Target, a cold-shock protein from Bacteria: MPTGTVKWFDHAKGYGFIHPDDGSADLFAHFSSIVETTDARPLARDDHVQYEVGPGKKGPQANTISVIG

Starting binder, a nanobody, with each chain here numbered sequentially from its first residue: QVQLVESGGGLVQAGGSLRLSCAASGRTSSIIAMGWFRQAPGKERDIVAAINLDYNRAYYADSVKGRFTISRDNAKNTVYLQMNSLKPEDTAVYYCNAVRRESGGNYIEESWGQGTQVTVSS

Everything that follows, shapes and rankings alike, is computed: a model predicts each complex and scores its interface, and nothing has been measured in a laboratory.

Asn52 and Tyr55 both sit in CDR2 of the binder. What does the double swap N52E + Y55R do to predicted binding?

Result: predicted binding is weaker, so the parent sequence stays as it is. In the parent, the Asn52 side chain hydrogen-bonds to the backbone of the target's Ser32 and Ile34, while Tyr55 lies against the target's Val35. In the mutant, the model can't place either new side chain reliably. Glu brings a negative charge where a neutral polar group had been, which may suit this spot poorly, but two swaps arrive together and this mutant can't say which one matters.

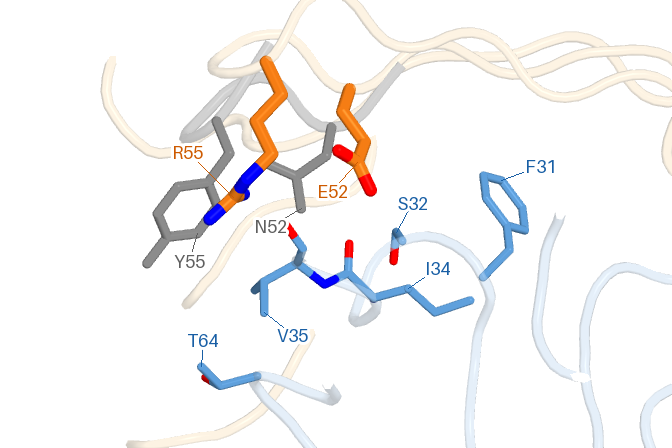
N52E + Y55R beside the target's Phe31, Ser32, Ile34, Val35 and Thr64, with the old side chains in gray, the new ones in orange and the target in blue. Throughout, dashed lines are the polar contacts of just the one model drawn; the discussion ignores those that don't recur across predictions.

Next comes a larger aromatic at CDR2 position 55, together with a change near the end of CDR3. How does Y55W + E110L fare?

Result: this mutant scores below the parent sequence, which is kept. Tyr55 starts out against the target's Val35, and Glu110 only grazes the target's His30 and Phe31. Neither Trp55 nor Leu110 settles into a dependable position in the model. With no trustworthy contacts to read, the drop has no clear explanation, and the blame can't be divided between the two swaps.

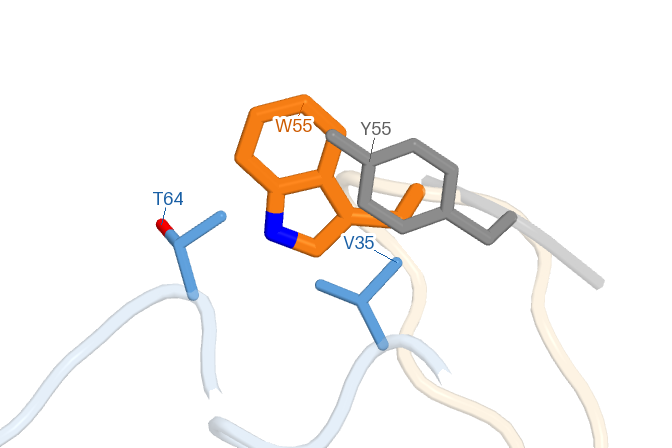
Y55W in CDR2, drawn with the target's Val35 and Thr64.

What happens when Y55R is made alone, exchanging an aromatic for a long, positively charged side chain?

Result: the mutant is about level with the parent sequence, and the swap isn't carried forward. Arg55 still rests against the target's Val35, as Tyr55 does. Nearby, the binder's Tyr59 loses its packing on the target's Ile34 and its hydrogen bond to that residue's backbone, yet the score hardly moves. The carbon-rich stretch of Arg can plausibly stand in for Tyr against Val35. This also casts light on the first mutant: since Y55R costs little by itself, N52E becomes the likelier source of that loss, though it was never tested alone.

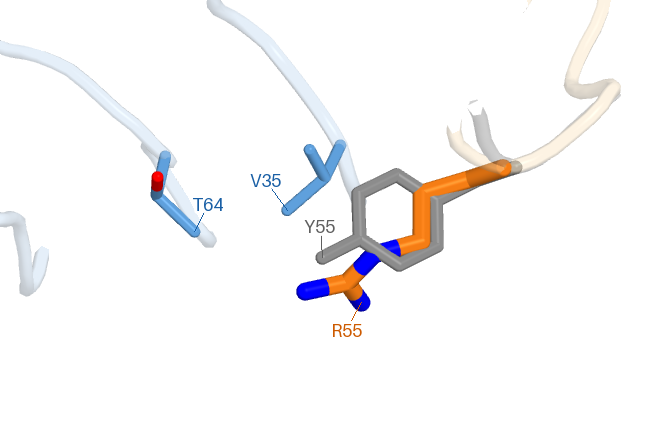
Y55R in CDR2, with the target's Val35 and Thr64.

Arg101 sits in CDR3 and has no steady contact with the target in the parent. Does R101I, which trades charge for a greasy side chain, change anything?

Result: there is no real difference in the prediction, and the parent sequence stands. Arg101 has no lasting partner to lose, and Ile101 isn't placed with confidence, so no new contact can be claimed for it. A level score is what one might expect when a side chain with no settled role is replaced.

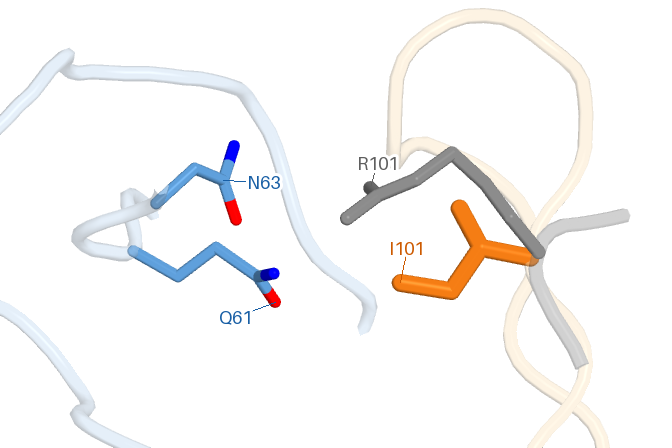
R101I in CDR3, laid onto the earlier design's pose, near the target's Gln61 and Asn63.

Arg57 is in CDR2 and Glu109 in CDR3. What does R57F + E109D do?

Result: predicted binding is stronger, and both swaps join the parent sequence. Arg57 had hydrogen-bonded to the backbone of the target's Val35; Phe57 instead packs across Val35, Glu36 and Thr37. Glu109 had formed a salt bridge with the target's Lys57, and the shorter Asp109 makes no steady contact. Elsewhere, the binder's Ile47, Tyr55 and Asn97 gain packing on the target's His11, Thr64 and Phe31 respectively. The likely gain is the broad aromatic surface at 57, but the pair was tested only as a pair.

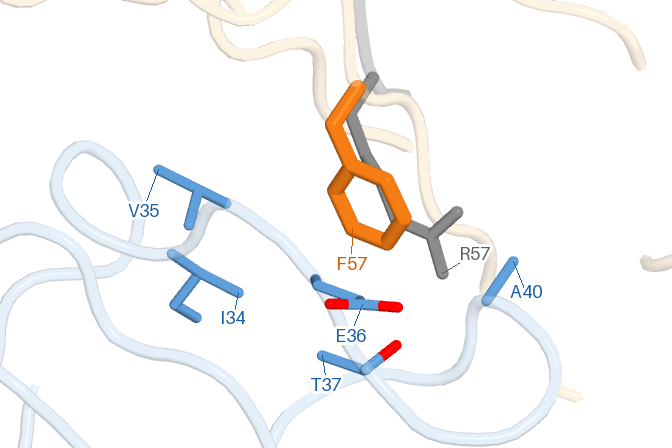
R57F in CDR2, surrounded by the target's Ile34, Val35, Glu36, Thr37 and Ala40.

The new parent keeps Asn52 in CDR2 and Val99 in CDR3. How does it respond to N52I + V99M, which puts two hydrophobic side chains at these positions?

Result: the mutant scores below the parent sequence, and neither swap is kept. Asn52 hydrogen-bonds to the backbone of the target's Ser32; Ile52 can only pack against that residue. Met99 touches the same three target residues as Val99 did: His30, Phe31 and Ser32. Around them, the binder's Ile32, Ile47 and Asn97 each lose a contact, although Phe57 gains one with the target's Ile34. The lost polar contact at 52 is a reasonable suspect, but V99M can't be cleared on this evidence.

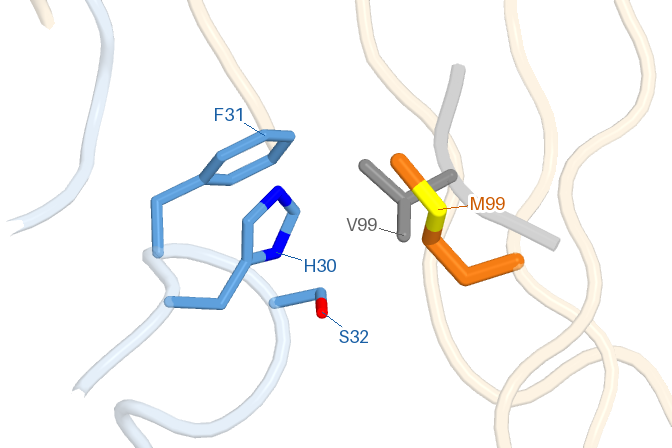
V99M in CDR3, with the target's His30, Phe31 and Ser32.

Can a hydroxyl be added to the ring at CDR2 position 57 while Tyr107 in CDR3 becomes acidic? The mutant is F57Y + Y107E.

Result: it comes out roughly even with the parent sequence, which remains unchanged. Tyr57 keeps the packing on the target's Val35, Glu36 and Thr37, and adds hydrogen bonds to Thr37, through both its side chain and its backbone. Tyr107 had packed on the target's Gly56 and Lys57, and Glu107 keeps only Lys57. Extra hydrogen bonds don't lift the score here, perhaps because the aromatic ring already supplies most of what position 57 offers.

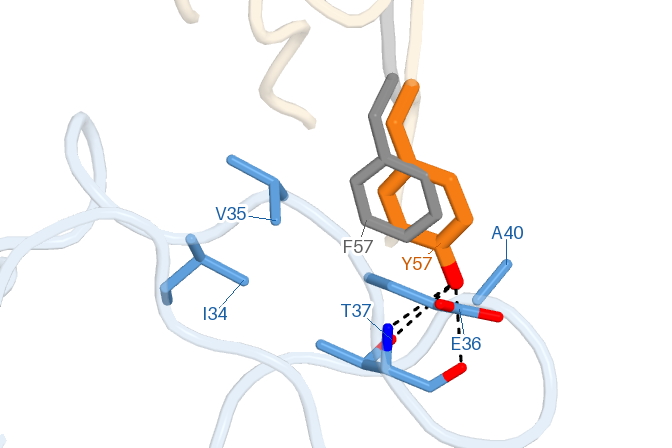
F57Y in CDR2, with the target's Ile34, Val35, Glu36, Thr37 and Ala40.

Tyr59, also in CDR2, packs on the target's Ile34, Ala40, Arg41 and Pro42. What if its hydroxyl is removed with Y59F?

Result: predicted binding is far stronger, and Y59F is carried forward. Phe59 holds all four of those contacts and adds the target's Phe31. Close by, the binder's Glu44 gains packing on the target's Ala12, and Phe57 gains Ile34. In the parent, Tyr59 has no steady hydrogen bond to the target, so removing the hydroxyl probably gives up little while leaving a ring better suited to mostly nonpolar surroundings. As a lone swap, this one can take the credit.

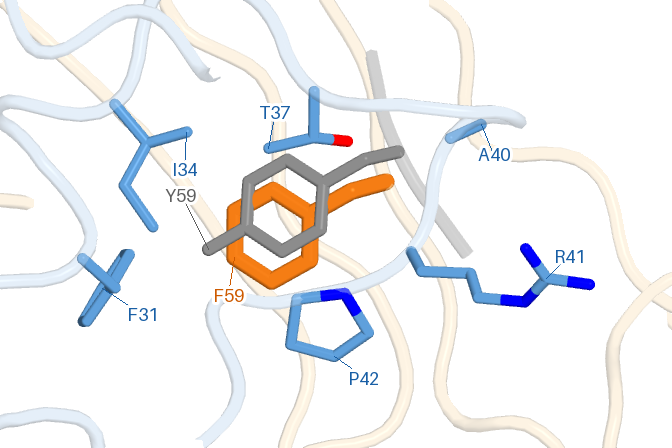
Y59F in CDR2, with the target's Phe31, Ile34, Thr37, Ala40, Arg41 and Pro42.

Gly104 lies in CDR3, away from any steady target contact. Does giving it a polar side chain, G104N, matter?

Result: the mutant lands about where the parent sequence does, and Gly104 stays. Neither Gly104 nor Asn104 has a lasting contact with the target, so the interface offers little reason for the score to change.

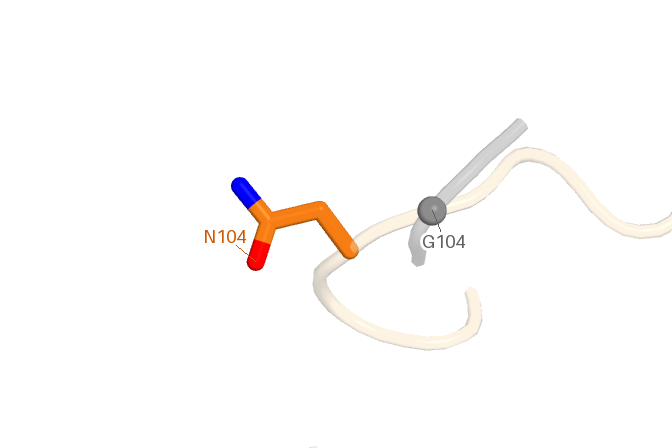
G104N in CDR3, the old binder laid onto the new pose, with no target residue close enough to be drawn.

Asn106 in CDR3 packs on the target's Pro55, and its backbone hydrogen-bonds to the target's Gln61. What does the slightly longer side chain of N106Q do?

Result: the score is essentially unchanged, and the swap isn't adopted. Gln106 still packs on Pro55, but the backbone hydrogen bond to Gln61 is gone. Asn and Gln carry the same kind of polar group, so the similar score is plausible; the model seems to put little weight on the missing bond.

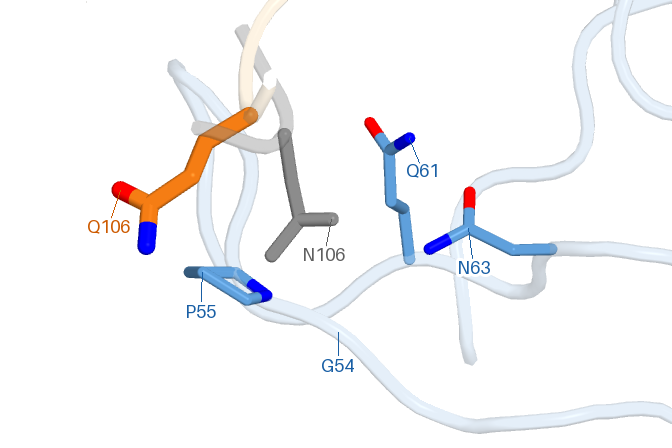
N106Q in CDR3, near the target's Gly54, Pro55, Gln61 and Asn63.

Does CDR2 position 57 need a ring, or will any hydrophobic side chain do? F57L puts that to the test.

Result: predicted binding is far weaker, and Phe57 stays in the parent sequence. Leu57 still packs on the target's Ile34, Val35 and Glu36 but loses Thr37. The binder's Tyr55 and Asn97 also lose their packing on the target's Thr64 and Phe31, while Asn52 gains a hydrogen bond to the backbone of Ile34. Leu is hydrophobic but smaller and not aromatic, so it probably covers this patch less well.

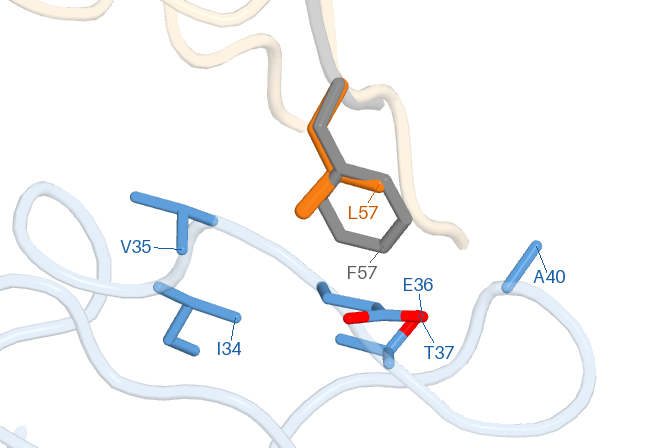
F57L in CDR2, with the target's Ile34, Val35, Glu36, Thr37 and Ala40.

Two neighbors in CDR3 change next. What follows from Y107F + I108D, which removes a hydroxyl and swaps a greasy side chain for an acid?

Result: the mutant is close to level with the parent sequence, and neither swap is kept. Tyr107 had packed on the target's Lys57, and Phe107 moves to Pro55. Ile108 had packed on the target's His30, whereas Asp108 hydrogen-bonds to Gln61. The binder's Asn106 loses its backbone hydrogen bond to that same Gln61. Contacts are exchanged rather than simply lost, which may be why the score holds steady.

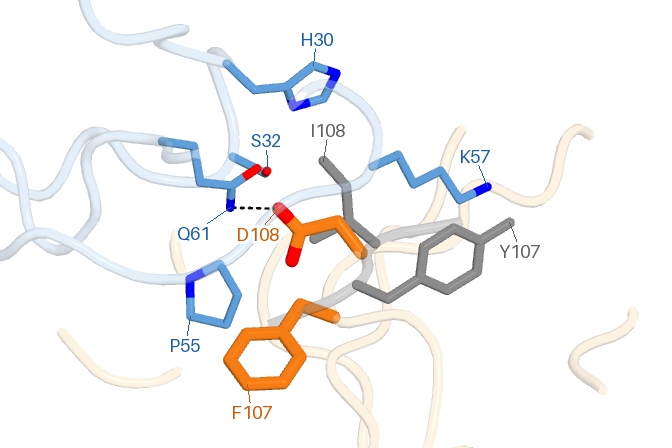
Y107F + I108D in CDR3, with the target's His30, Ser32, Pro55, Lys57 and Gln61.

What does A33V in CDR1 do when paired with F57K, which places a positive charge in CDR2?

Result: the mutant scores far below the parent sequence, which is retained. Val33 keeps the target's Ser32 and adds Phe31. Lys57 gives up the packing of Phe57 on Ile34, Val35, Glu36 and Thr37 for a salt bridge with Glu36. The binder's Arg101 gains hydrogen bonds to the target's Ser33 and Asn63, but Asn52 loses its bond to the backbone of Ser32. One salt bridge probably doesn't repay the lost aromatic packing, though A33V shares in this outcome.

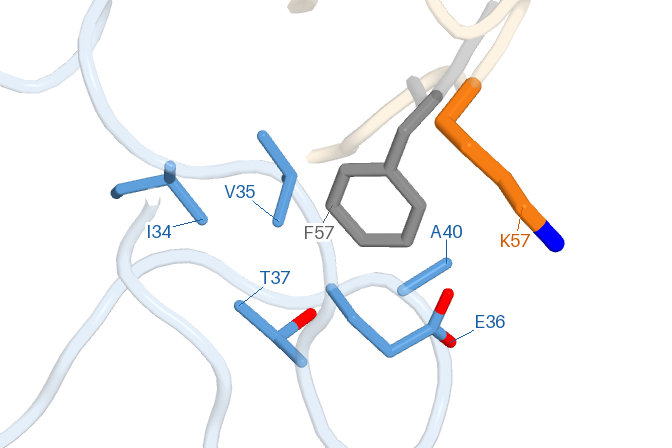
F57K in CDR2, with the target's Ile34, Val35, Glu36, Thr37 and Ala40.

Can a smaller polar side chain replace Asn52 in CDR2? The mutant is N52S + Y107F, with the second swap in CDR3.

Result: predicted binding is far weaker, and the parent sequence holds. The Asn52 hydrogen bond to the backbone of the target's Ser32 disappears, and Ser52 makes only fleeting contact with Ser32 and Ile34. Phe107 packs on Gly56 and Lys57, much as Tyr107 does on Lys57. The binder's Glu44, Ile47 and Tyr55 each lose a target contact too. Ser is probably too short to replace Asn, but the swaps aren't separated.

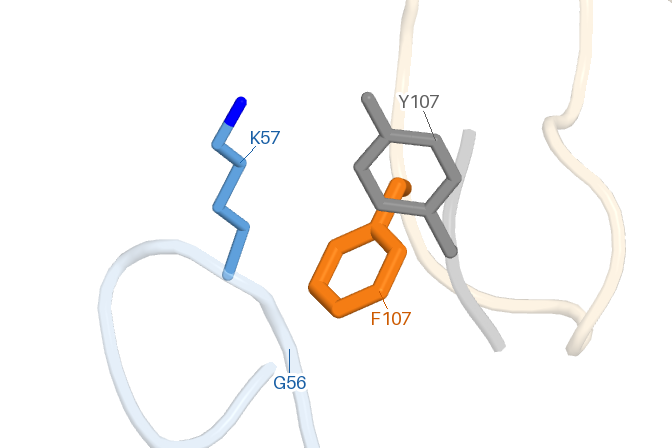
Y107F in CDR3, with the target's Gly56 and Lys57.

Ile32 and Met34 belong to CDR1. What does I32V + M34I, a reshaping that stays hydrophobic, bring?

Result: predicted binding is stronger, and both swaps enter the parent sequence. Their own contacts don't explain it: Ile32 had packed on the target's Ser32, which Val32 only brushes, and Ile34 barely reaches the target's Phe31. The visible gain is in CDR3, where the binder's Arg101 now hydrogen-bonds to Ser32, Ser33 and Asn63 of the target. The new CDR1 side chains may help indirectly, but the contacts don't show how, or which swap counts for more.

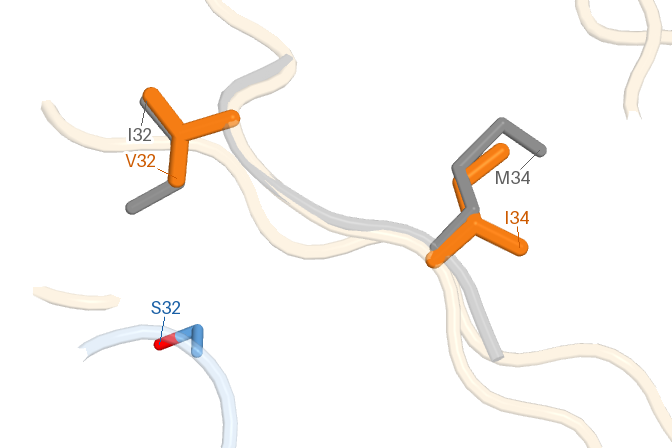
I32V + M34I in CDR1, with the target's Ser32.

How does the updated parent take two bulkier hydrophobic side chains, N52L in CDR2 and N97F in CDR3?

Result: N52L + N97F scores far below the parent sequence, and neither is kept. Leu52 packs on the target's Ser32 but can't make the side-chain hydrogen bond that Asn52 made to its backbone. Phe97 keeps the target's Phe31 and adds His30. Meanwhile, the binder's Phe59 loses Ile34, and Arg101 loses its hydrogen bond to Asn63. Losing the polar group at 52 is again a plausible cause, with N97F possibly contributing.

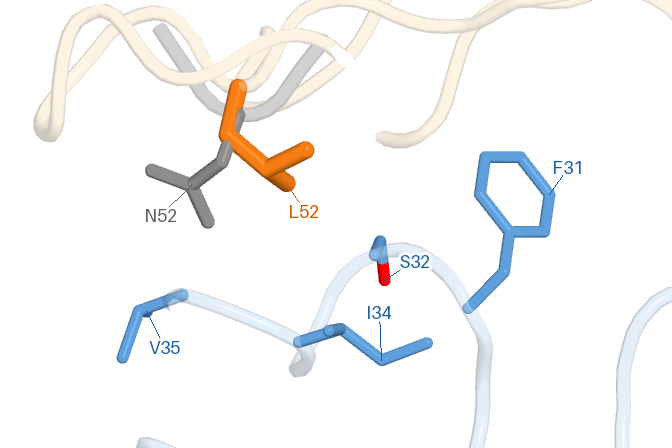
N52L in CDR2, with the target's Phe31, Ser32, Ile34 and Val35.

What if both CDR2 aromatics change at once, in F57K + F59Y?

Result: predicted binding is far weaker, and both Phe residues stay. Lys57 again exchanges broad packing for a salt bridge with the target's Glu36. Tyr59 keeps Ile34, Ala40 and Arg41 but loses Phe31 and Pro42. The binder's Arg101 drops its hydrogen bonds to Ser32 and Asn63, and Tyr55 loses Thr64, while Asn52 gains a bond to the backbone of Ile34. Less nonpolar coverage probably explains much of the fall, but the two swaps can't be weighed separately.

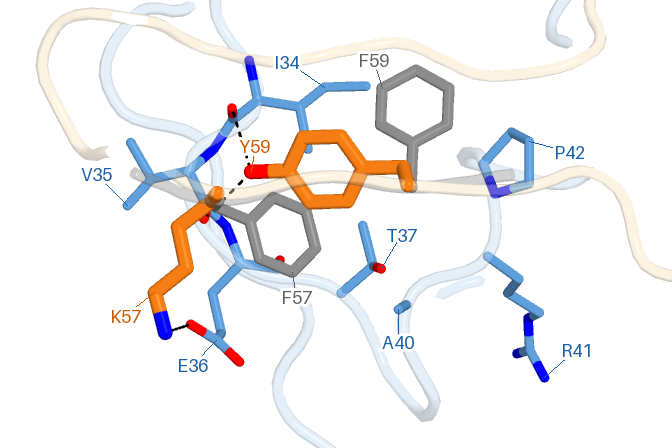
F57K + F59Y in CDR2, with the target's Ile34, Val35, Glu36, Thr37, Ala40, Arg41 and Pro42.

Val32 is in CDR1 and Asn97 in CDR3. What does V32L + N97K do?

Result: the mutant scores below the parent sequence, which is unchanged. Leu32 packs on the target's Ser32, and Lys97 stays on Phe31, so neither loses its direct contact. The binder's Glu102 even gains a salt bridge with the target's Lys57. But Arg101 loses all its hydrogen bonds, to Ser32, Ser33 and Asn63. That loss may account for the lower score, though which swap causes it is unclear.

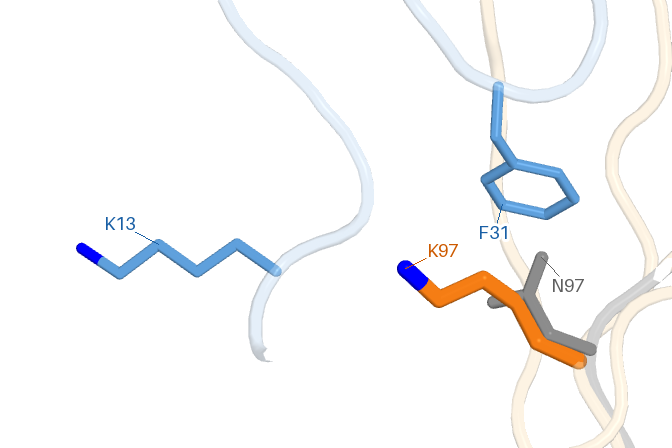
N97K in CDR3, with the target's Lys13 and Phe31.

The best design is therefore the parent sequence carrying I32V, M34I, R57F, Y59F and E109D, and its predicted binding is far stronger than that of the starting binder: QVQLVESGGGLVQAGGSLRLSCAASGRTSSIVAIGWFRQAPGKERDIVAAINLDYNFAFYADSVKGRFTISRDNAKNTVYLQMNSLKPEDTAVYYCNAVRRESGGNYIDESWGQGTQVTVSS

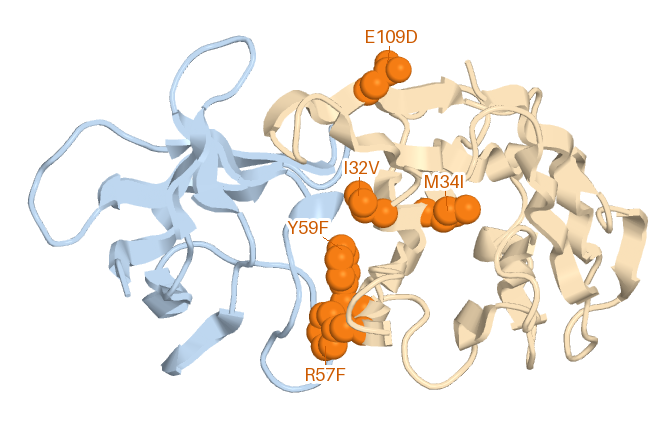
The whole complex, target in pale blue and binder in pale orange, with the side chains that differ from the start shown as orange spheres.

What does this target want from a binder, as far as the predictions go? Most clearly, they favor aromatic side chains in CDR2. Position 57 lies over the target's Ile34 to Thr37 and wants a ring: Phe serves well, Tyr holds level in a paired mutant, Leu alone is far worse, and Lys is far worse in both of its pairs. Position 59, facing Phe31, Ile34 and the stretch from Ala40 to Pro42, favors Phe over Tyr.

Position 52 appears to want Asn, whose side chain reaches the backbone of Ser32. Glu, Ile, Ser and Leu all go with weaker predictions, though always beside a second swap. Position 55 accepts Arg in place of Tyr; Trp remains unresolved.

In CDR1, the pair Val32 and Ile34 is favored, without showing which matters more. In CDR3, Arg101 is worth keeping for its hydrogen bonds to Ser32, Ser33 and Asn63, although its one direct test came before those bonds appeared. Asn97 is best left alone for now, since Phe and Lys there both belong to weaker pairs. Positions 104 and 106 tolerate the single swaps tried, and 107 and 108 look forgiving in level-scoring pairs.

The predictions advise against trading the aromatic surface at 57 for a charge, replacing Asn52, or judging a swap by its own contacts alone, because losses often appear elsewhere in the interface.